Scientist: The target is 23742_t:CDS:1 from Glomeromycetes: MTRYSEDLHHFEHKLKNTFDDFLKKIGLYNSDDENREGNCNEKRIIYFSPRLDFHENDKEYVILTELPGIEKEEIRVELKDDDRVLNISGEIKQDEKLEKGKAHLLERRYGRFHRSIVLSENVNPDGITANFHDGVLKLIILKQEPTKTKKVSIL

The starting minibinder is: MSSEEEKEREEEIIEELKDIIEEAEEEESESDREKYKKFFKRFLKLVRKYGLSPETAYRILKKLSKEAEWDKLPLFMLIIVFEKYLKEEQ

Modelled complex:
Amino acid sequence: MTRYSEDLHHFEHKLKNTFDDFLKKIGLYNSDDENREGNCNEKRIIYFSPRLDFHENDKEYVILTELPGIEKEEIRVELKDDDRVLNISGEIKQDEKLEKGKAHLLERRYGRFHRSIVLSENVNPDGITANFHDGVLKLIILKQEPTKTKKVSIL
Amino acid sequence: MSSEEEKEREEEIIEELKDIIEEAEEEESESDREKYKKFFKRFLKLVRKYGLSPETAYRILKKLSKEAEWDKLPLFMLIIVFEKYLKEEQ
């Protein structure tokens, strides 16, 4: 076997592990890949991906997410990975009345959700504003100011 | 071999990387996890196809990120992952 072939395999393996760890640390993991070997008697966890608009201009990012039927206190918004990844997560629970009886049509989205958006540059963590109105979460995220040149005052 | 052939090969790699990144931006998926995994698998195929070293791959990513129209989010994700990879190797 050539050294080049072994080095490439080593690189690919380590890079894949780094990528998988990154996904796990920002909350994007597959429990089946990590928790289900030989497991039994686990409750099913229902997931869905809420619809999301992501916009950017010179000063800010704007994100709109449809989350009907959740209380704003149950929505989690986090900056991860040195303020480079935005996470939006929580759970929209199914109405308790629908747990019994016969379902004829179930089209509403419910369950746990986790959206992760990689940002093109570090953001100002103090410049995030959130508004939740009519089932829509609106995030405005100010971009980080460029590294500034120190200004020296002459008196 | 020659400096000209190396530049031509690097340009070919960059063009293929651009295609992969643009496809990732247009990808529709039921989850962000699957979207990022699919994109990363395509990138690994590129690495394997050209036999890229870590240093060469990172240099190409950084070079592309400096082009005016290429502040694309899938590219930024790869740079973050490579920064973590390189930090762990030290």

Colleague: Every structure and binding outcome here is predicted rather than measured.

Scientist: What happens with binder Tyr50 to Phe in helix 2 and Tyr85 to Arg in helix 4?

Colleague: The variant ranks far lower than the starting design and has no reliable pose. Tyr50 has no steady target contact, but Tyr85 rests against target Phe11, Lys14, Leu15 and Thr18. Arginine probably suits that partly greasy, positively charged patch poorly.

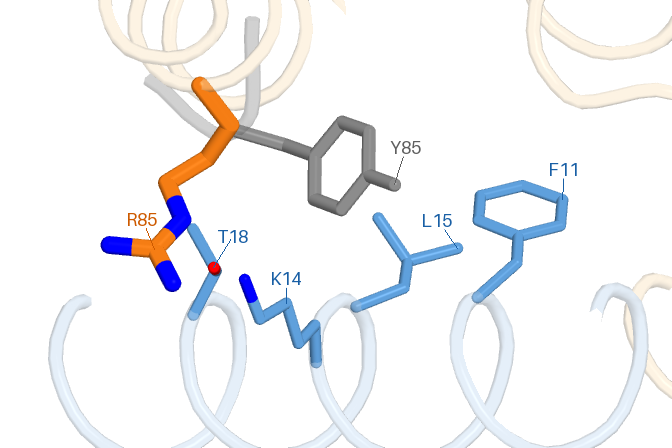
Tyr85 to Arg, overlaid on the earlier pose, with the old side chain gray, the new one orange, and target Phe11, Lys14, Leu15 and Thr18 blue. Dashes in these pictures mark polar contacts in a single prediction; some don't hold up in repeat predictions, and the text doesn't count them.

Scientist: And Arg33 to Gln in helix 2, with Pro54 to Phe in helix 3?

Colleague: They are predicted to weaken binding greatly. Gln33 still touches target Leu28 and Tyr29 and hydrogen-bonds to the Leu28 backbone, but loses Asn30. Phe54 meets target Phe11, as proline does, while binder Lys37 leaves target Phe19. These modest changes don't readily explain the drop.

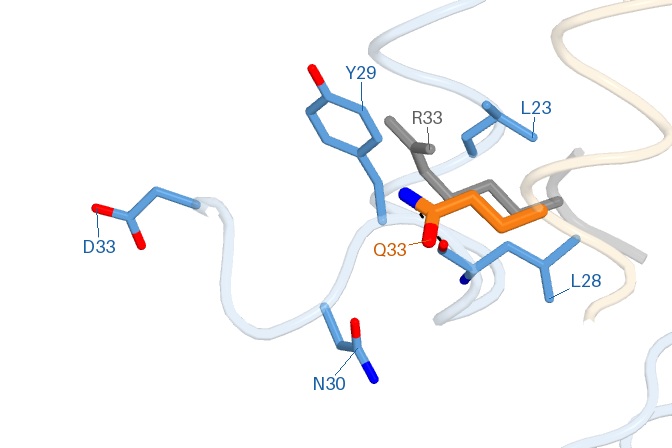
Arg33 to Gln, with target Leu28, Tyr29, Asn30 and Asp33.

Scientist: What about Leu52 to Met and Asp71 to Glu, both in binder loops?

Colleague: The calculation strongly disfavors them and cannot place the binder confidently. Leu52 only grazes target Leu8 and Phe11, and Asp71 lies near target Glu56. A longer acid might worsen that repulsion, or methionine might disturb its loop.

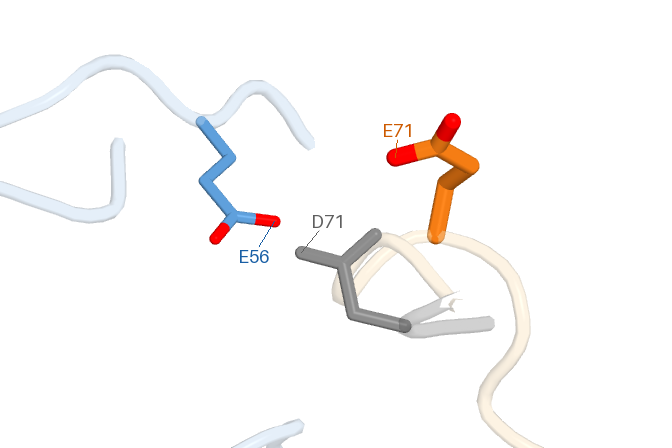
Asp71 to Glu, overlaid on the earlier pose, with target Glu56.

Scientist: How do Lys37 to Asp in helix 2 and Glu83 to Asp in helix 4 fare?

Colleague: They make a much poorer predicted binder. Asp83 keeps the salt bridge to target Arg84, but position 37 trades contact with target Phe19 for a like charge near target Asp20. The pose shifts, and although binder Arg33 pairs with that Asp20, binder Asp32 loses its links to target Arg115 and Ser116. Repulsion may drive the rearrangement.

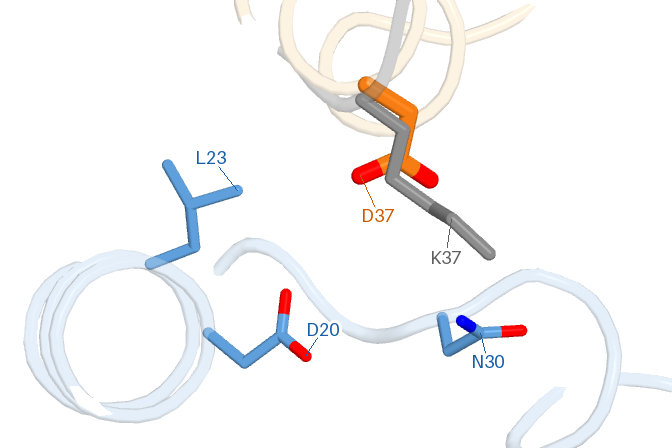
Lys37 to Asp, with the old binder overlaid on the new pose beside target Asp20, Leu23 and Asn30.

Scientist: Suppose we take loop residue Leu52 to Phe and Val81 to Phe in helix 4?

Colleague: That ranks far lower, with no dependable pose. Val81 sits against target Phe19 and Phe22. Phenylalanine is hydrophobic too, but may be too bulky there, and the loop mutation could also contribute.

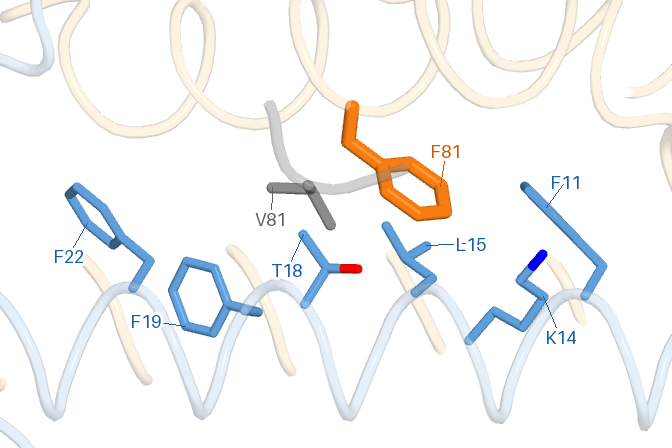
Val81 to Phe, with target Leu15, Thr18, Phe19 and Phe22.

Scientist: What of Leu44 to Lys in helix 2, with Tyr85 to Ile?

Colleague: The pair is predicted to diminish binding sharply, leaving the placement uncertain. Leu44 lightly touches target Glu12, Leu15 and Lys16, so lysine would bring charge to the edge of a hydrophobic patch. Isoleucine probably cannot cover the stretch from target Phe11 to Thr18 as tyrosine's ring does.

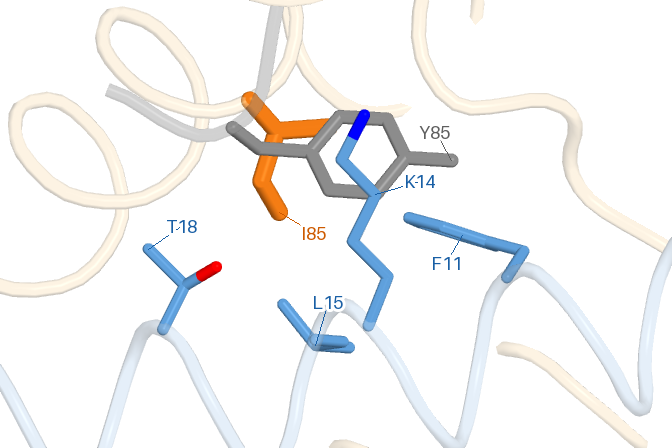
Tyr85 to Ile, with target Phe11, Lys14, Leu15 and Thr18.

Scientist: And Asp32 to Lys in helix 2, with Met77 to Arg in helix 4?

Colleague: This variant is heavily disfavored, and no trustworthy pose emerges. Asp32 forms a salt bridge with target Arg115 and a hydrogen bond to the Ser116 backbone, while Met77 nestles among target Phe19, Phe22 and Val118. Reversing the first residue's charge or burying a charge at the second could each be costly.

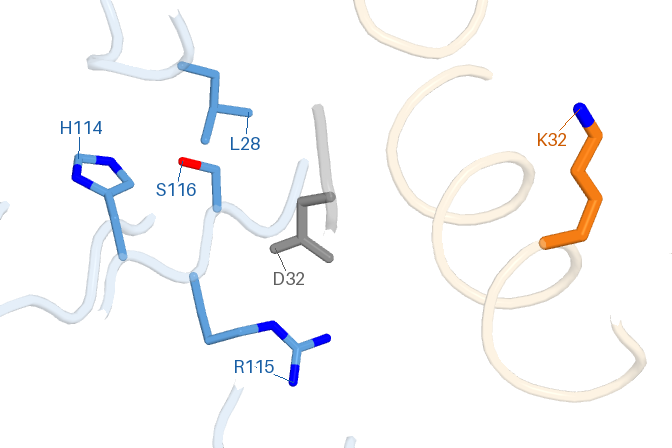
Asp32 to Lys, overlaid on the earlier pose, with target Leu28, Arg115 and Ser116.

Scientist: What do Leu73 to Asn and Phe76 to Met do in helix 4?

Colleague: They are predicted to strengthen binding, and both carry forward in the new running best. Leu73 lies against target Phe54 and Leu119, whereas Asn73 touches Ile117 and Val118 and hydrogen-bonds to the backbone of Ser116 and Val118. An amide can both donate and accept hydrogen bonds, which plausibly suits this target strand.

Met76 keeps target Val118 and Ser120 but gives up phenylalanine's contacts with Arg84, Leu119 and Glu121. Nearby, binder Ile80 gains target Val118, and binder Met77 exchanges target Phe19 for Ile26. Neither mutation can be credited alone.

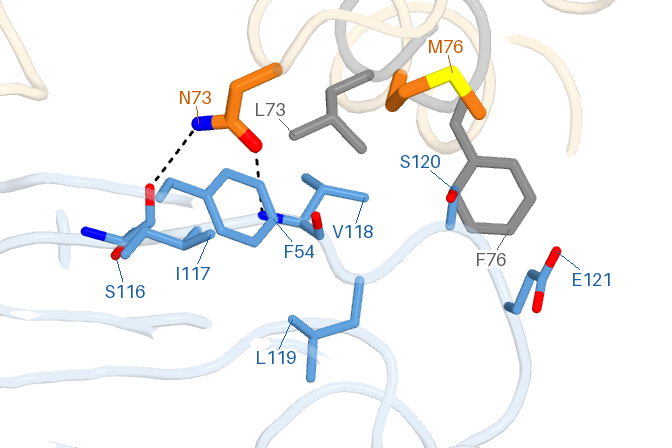
Leu73 to Asn and Phe76 to Met, with target Phe54 and Ser116 through Glu121.

Scientist: On that background, how about Arg48 to Asn in helix 2 and Glu83 to Val?

Colleague: The variant ranks far below the running best and lacks a reliable pose. Arg48 pairs with target Glu12, and Glu83 with target Arg84. Neutral replacements cannot form those salt bridges, which may help orient the binder.

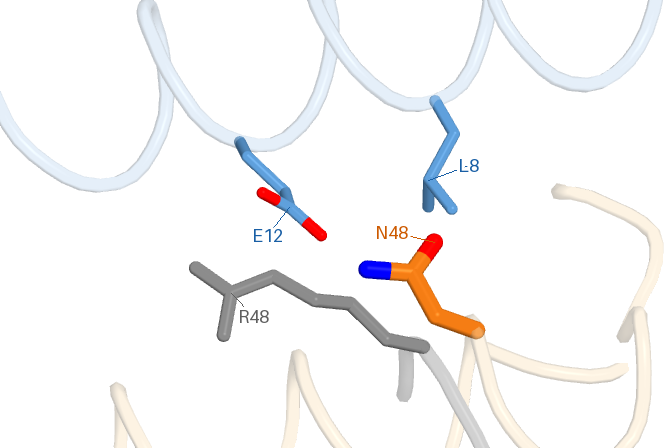
Arg48 to Asn, overlaid on the earlier pose, with target Leu8 and Glu12.

Scientist: And loop residue Glu30 to Tyr, with Asp32 to Asn?

Colleague: That is a far poorer predicted binder. Glu30 brushes target Arg44 and Tyr47 through Ser49, while tyrosine finds no steady partner. Asn32 still touches target Arg115 but loses the salt bridge, and its backbone hydrogen bond moves from target Ser116 to His114. This suggests the negative charge matters, though position 30 may share the blame.

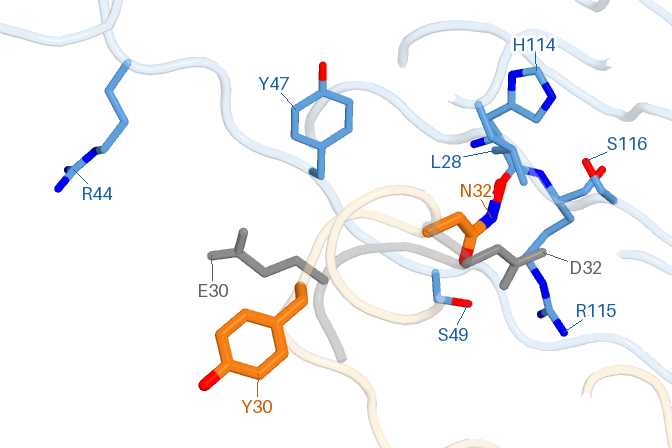
Asp32 to Asn and Glu30 to Tyr, with target Arg44, Tyr47, His114, Arg115 and Ser116.

Scientist: What about Asp32 to Ala, with Glu89 to Phe at the end of helix 4?

Colleague: Binding is predicted to weaken greatly, and the pose becomes uncertain. Alanine can reproduce neither of aspartate's polar links to target Arg115 and Ser116. Phenylalanine also forfeits Glu89's salt bridge to target Lys14, but position 32 is the recurring suspect.

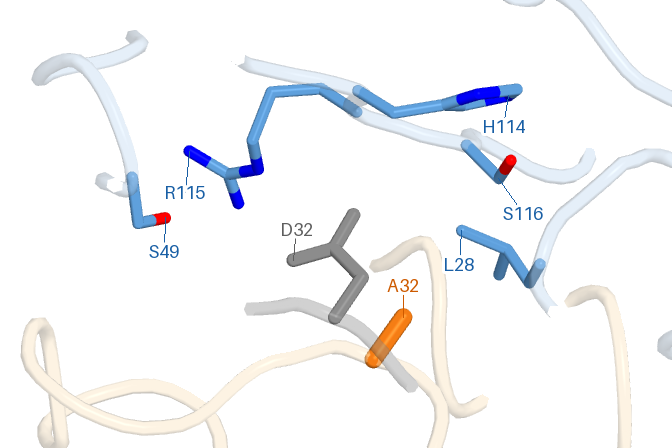
Asp32 to Ala, overlaid on the earlier pose, with target Leu28, Arg115 and Ser116.

Scientist: How does Asp71 to Asn do alongside Glu88 to Asp in helix 4?

Colleague: It ranks about the same, so the running best stays. Asn71 removes the like charge near target Glu56 without making a steady contact. The shorter Asp88 loses the hydrogen bond to target Thr18 and just skims Lys14. Either both effects are small or they cancel.

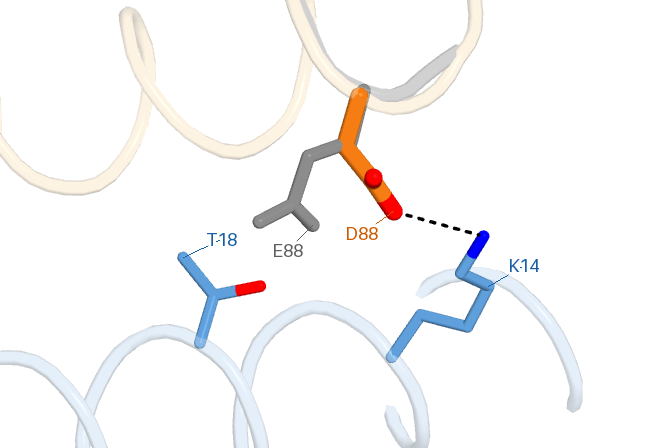
Glu88 to Asp, with target Lys14 and Thr18.

Scientist: And loop residue Ser29 to Thr, with Glu89 to Arg?

Colleague: Predicted binding is essentially unchanged, and neither is kept. Both serine and threonine graze target Ser49. Arg89 loses the salt bridge to target Lys14 and finds no steady replacement, so that bridge appears dispensable.

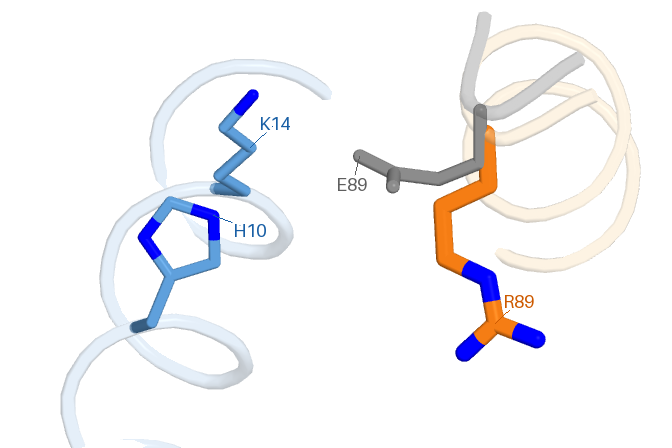
Glu89 to Arg, with target His10 and Lys14.

Scientist: What happens with Phe40 to Tyr in helix 2 and Ile80 to Glu in helix 4?

Colleague: They are strongly disfavored by the calculation, which finds no convincing pose. Phe40 lies against target Leu15, Lys16 and Phe19, and tyrosine preserves its ring. Ile80 meets target Phe22, Arg84 and Val118. Despite the nearby arginine, putting an acid into that largely hydrophobic site seems the likelier problem.

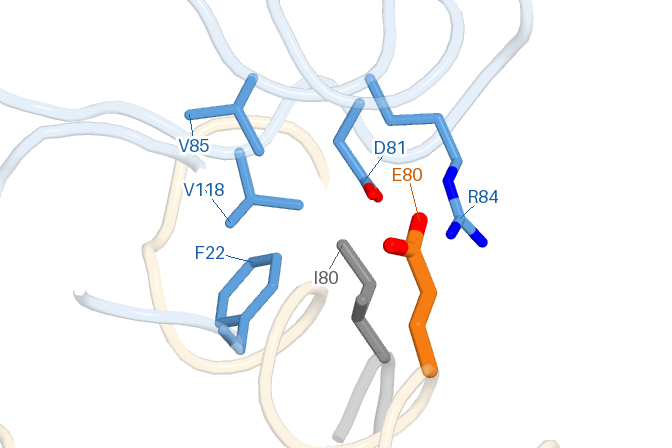
Ile80 to Glu, overlaid on the earlier pose, with target Phe22, Asp81, Arg84 and Val118.

Scientist: How about Arg33 to Lys, with Phe82 to Trp in helix 4?

Colleague: That ranks lower. Lys33 retains target Leu28 and Tyr29, plus the salt bridge arginine now makes with target Asp33, but loses the hydrogen bond to the Leu28 backbone. Trp82 keeps target Leu15 but loses Phe11, which binder Val47 also leaves. Exact shape may matter at either mutated position.

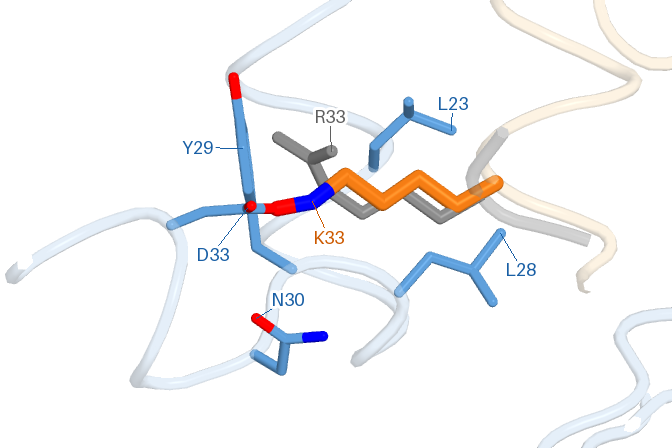
Arg33 to Lys, with target Leu28, Tyr29, Asn30 and Asp33.

Scientist: And Val81 to Gln with Phe82 to Leu?

Colleague: They are predicted to diminish binding severely, with no secure placement. Val81 now touches target Thr18, Phe19 and Phe22, while Phe82 covers target Phe11 and Leu15. A polar amide and a smaller side chain probably erode this continuous hydrophobic surface.

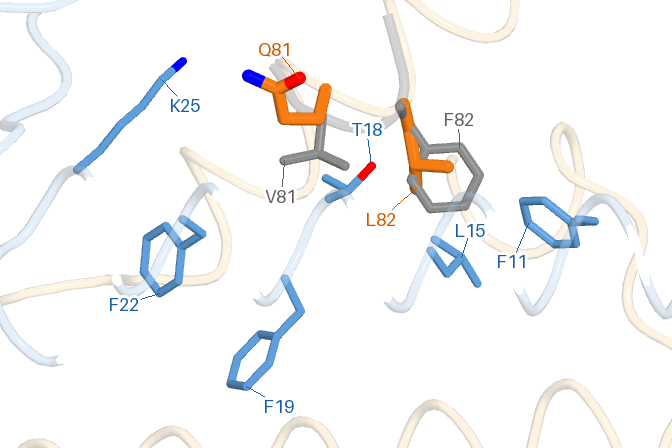
Val81 to Gln and Phe82 to Leu, with target Phe11, Leu15, Thr18, Phe19 and Phe22.

Scientist: What of Tyr36 to Asn in helix 2, with Glu88 to Gln?

Colleague: The variant is roughly level with the running best and isn't adopted. Tyr36 touches target Leu28 and hydrogen-bonds to the Ser116 backbone, whereas Asn36 meets target Phe19. Gln88 keeps only a glancing contact with target Thr18. Neither lost hydrogen bond seems essential, though a new contact between binder Met77 and target Ser116 might compensate.

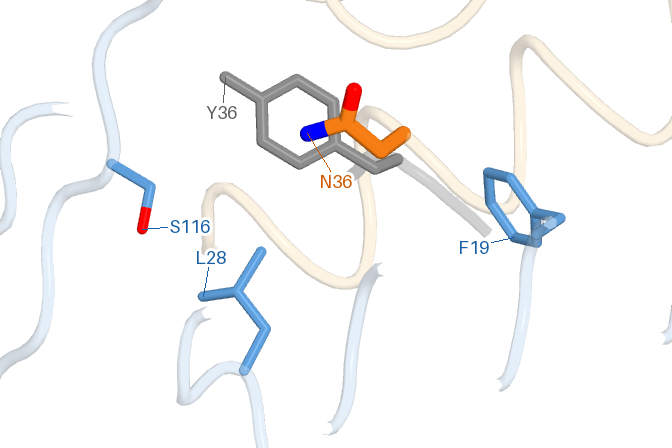
Tyr36 to Asn, with target Phe19, Leu28 and Ser116.

Scientist: And Tyr36 to Phe with Phe40 to Tyr?

Colleague: The pair is predicted to boost binding and becomes the running best. Phe36 gives up target Leu28 and Ser116 and settles against Phe19, Phe22 and Leu23. Without a hydroxyl, the ring may fit that hydrophobic face better. Tyr40 keeps target Leu15, Lys16 and Phe19. Binder Met77 gains target Leu28 and Ser116, although binder Val47 loses target Phe11.

The gain belongs to the pair, but tyrosine's acceptability here points to Ile80 to Glu as the earlier liability.

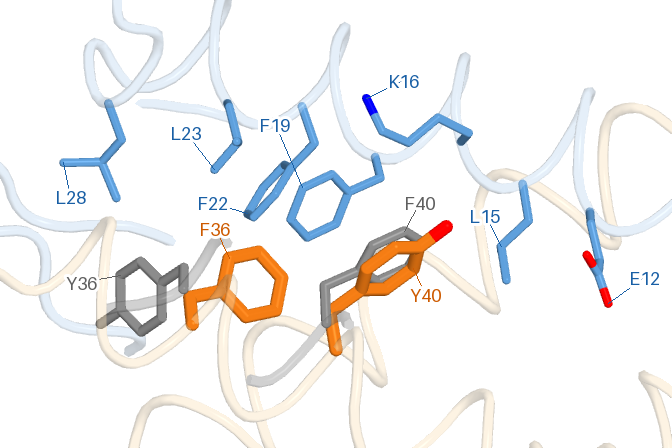
Phe40 to Tyr and Tyr36 to Phe, with target Leu15, Lys16, Phe19, Phe22, Leu23 and Leu28.

Scientist: Which design is best overall?

Colleague: The one carrying Tyr36 to Phe, Phe40 to Tyr, Leu73 to Asn and Phe76 to Met. It ranks far higher than the start and has a confidently predicted interface.

Its sequence is: MSSEEEKEREEEIIEELKDIIEEAEEEESESDREKFKKFYKRFLKLVRKYGLSPETAYRILKKLSKEAEWDKNPLMMLIIVFEKYLKEEQ

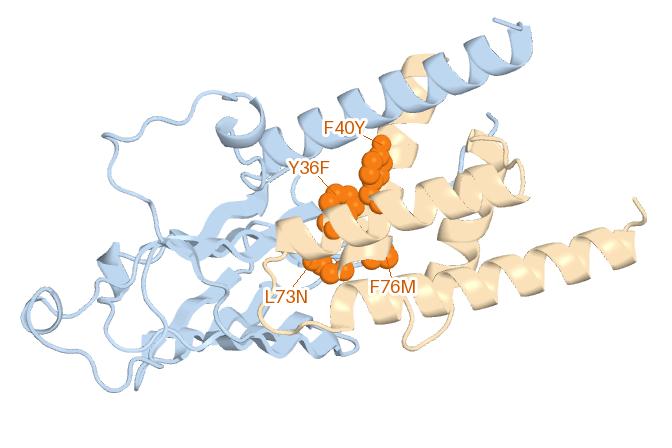
The final complex, with the target pale blue, the binder pale orange and the side chains that differ from the start as orange spheres.

Scientist: So what does this target want from a binder?

Colleague: The predictions favor hydrophobic cover for the target's helical face of Phe11, Leu15, Phe19, Phe22 and Leu23, extending to Val118. The binder supplies aromatic rings at 36, 40, 82 and 85, methionines at 76 and 77, and compact branched side chains at 80 and 81.

Around that core, they favor well-matched polar groups. Binder Asn73 bonds to the target's strand backbone, Asp32 pairs with target Arg115, and Arg33 reaches target Asp33 and the Leu28 backbone. Binder Lys37, Arg48 and Glu83 complement target Asp33, Glu12 and Arg84, respectively. Positions 29, 88 and 89 look more forgiving.

Because the mutations come in pairs, these individual preferences are inferences. Still, the predictions favor avoiding charge at 77, 80 and 85, bulky or polar replacements at 81, loss of the rings at 82 and 85, an acid at 37, and removal of the negative charge at 32.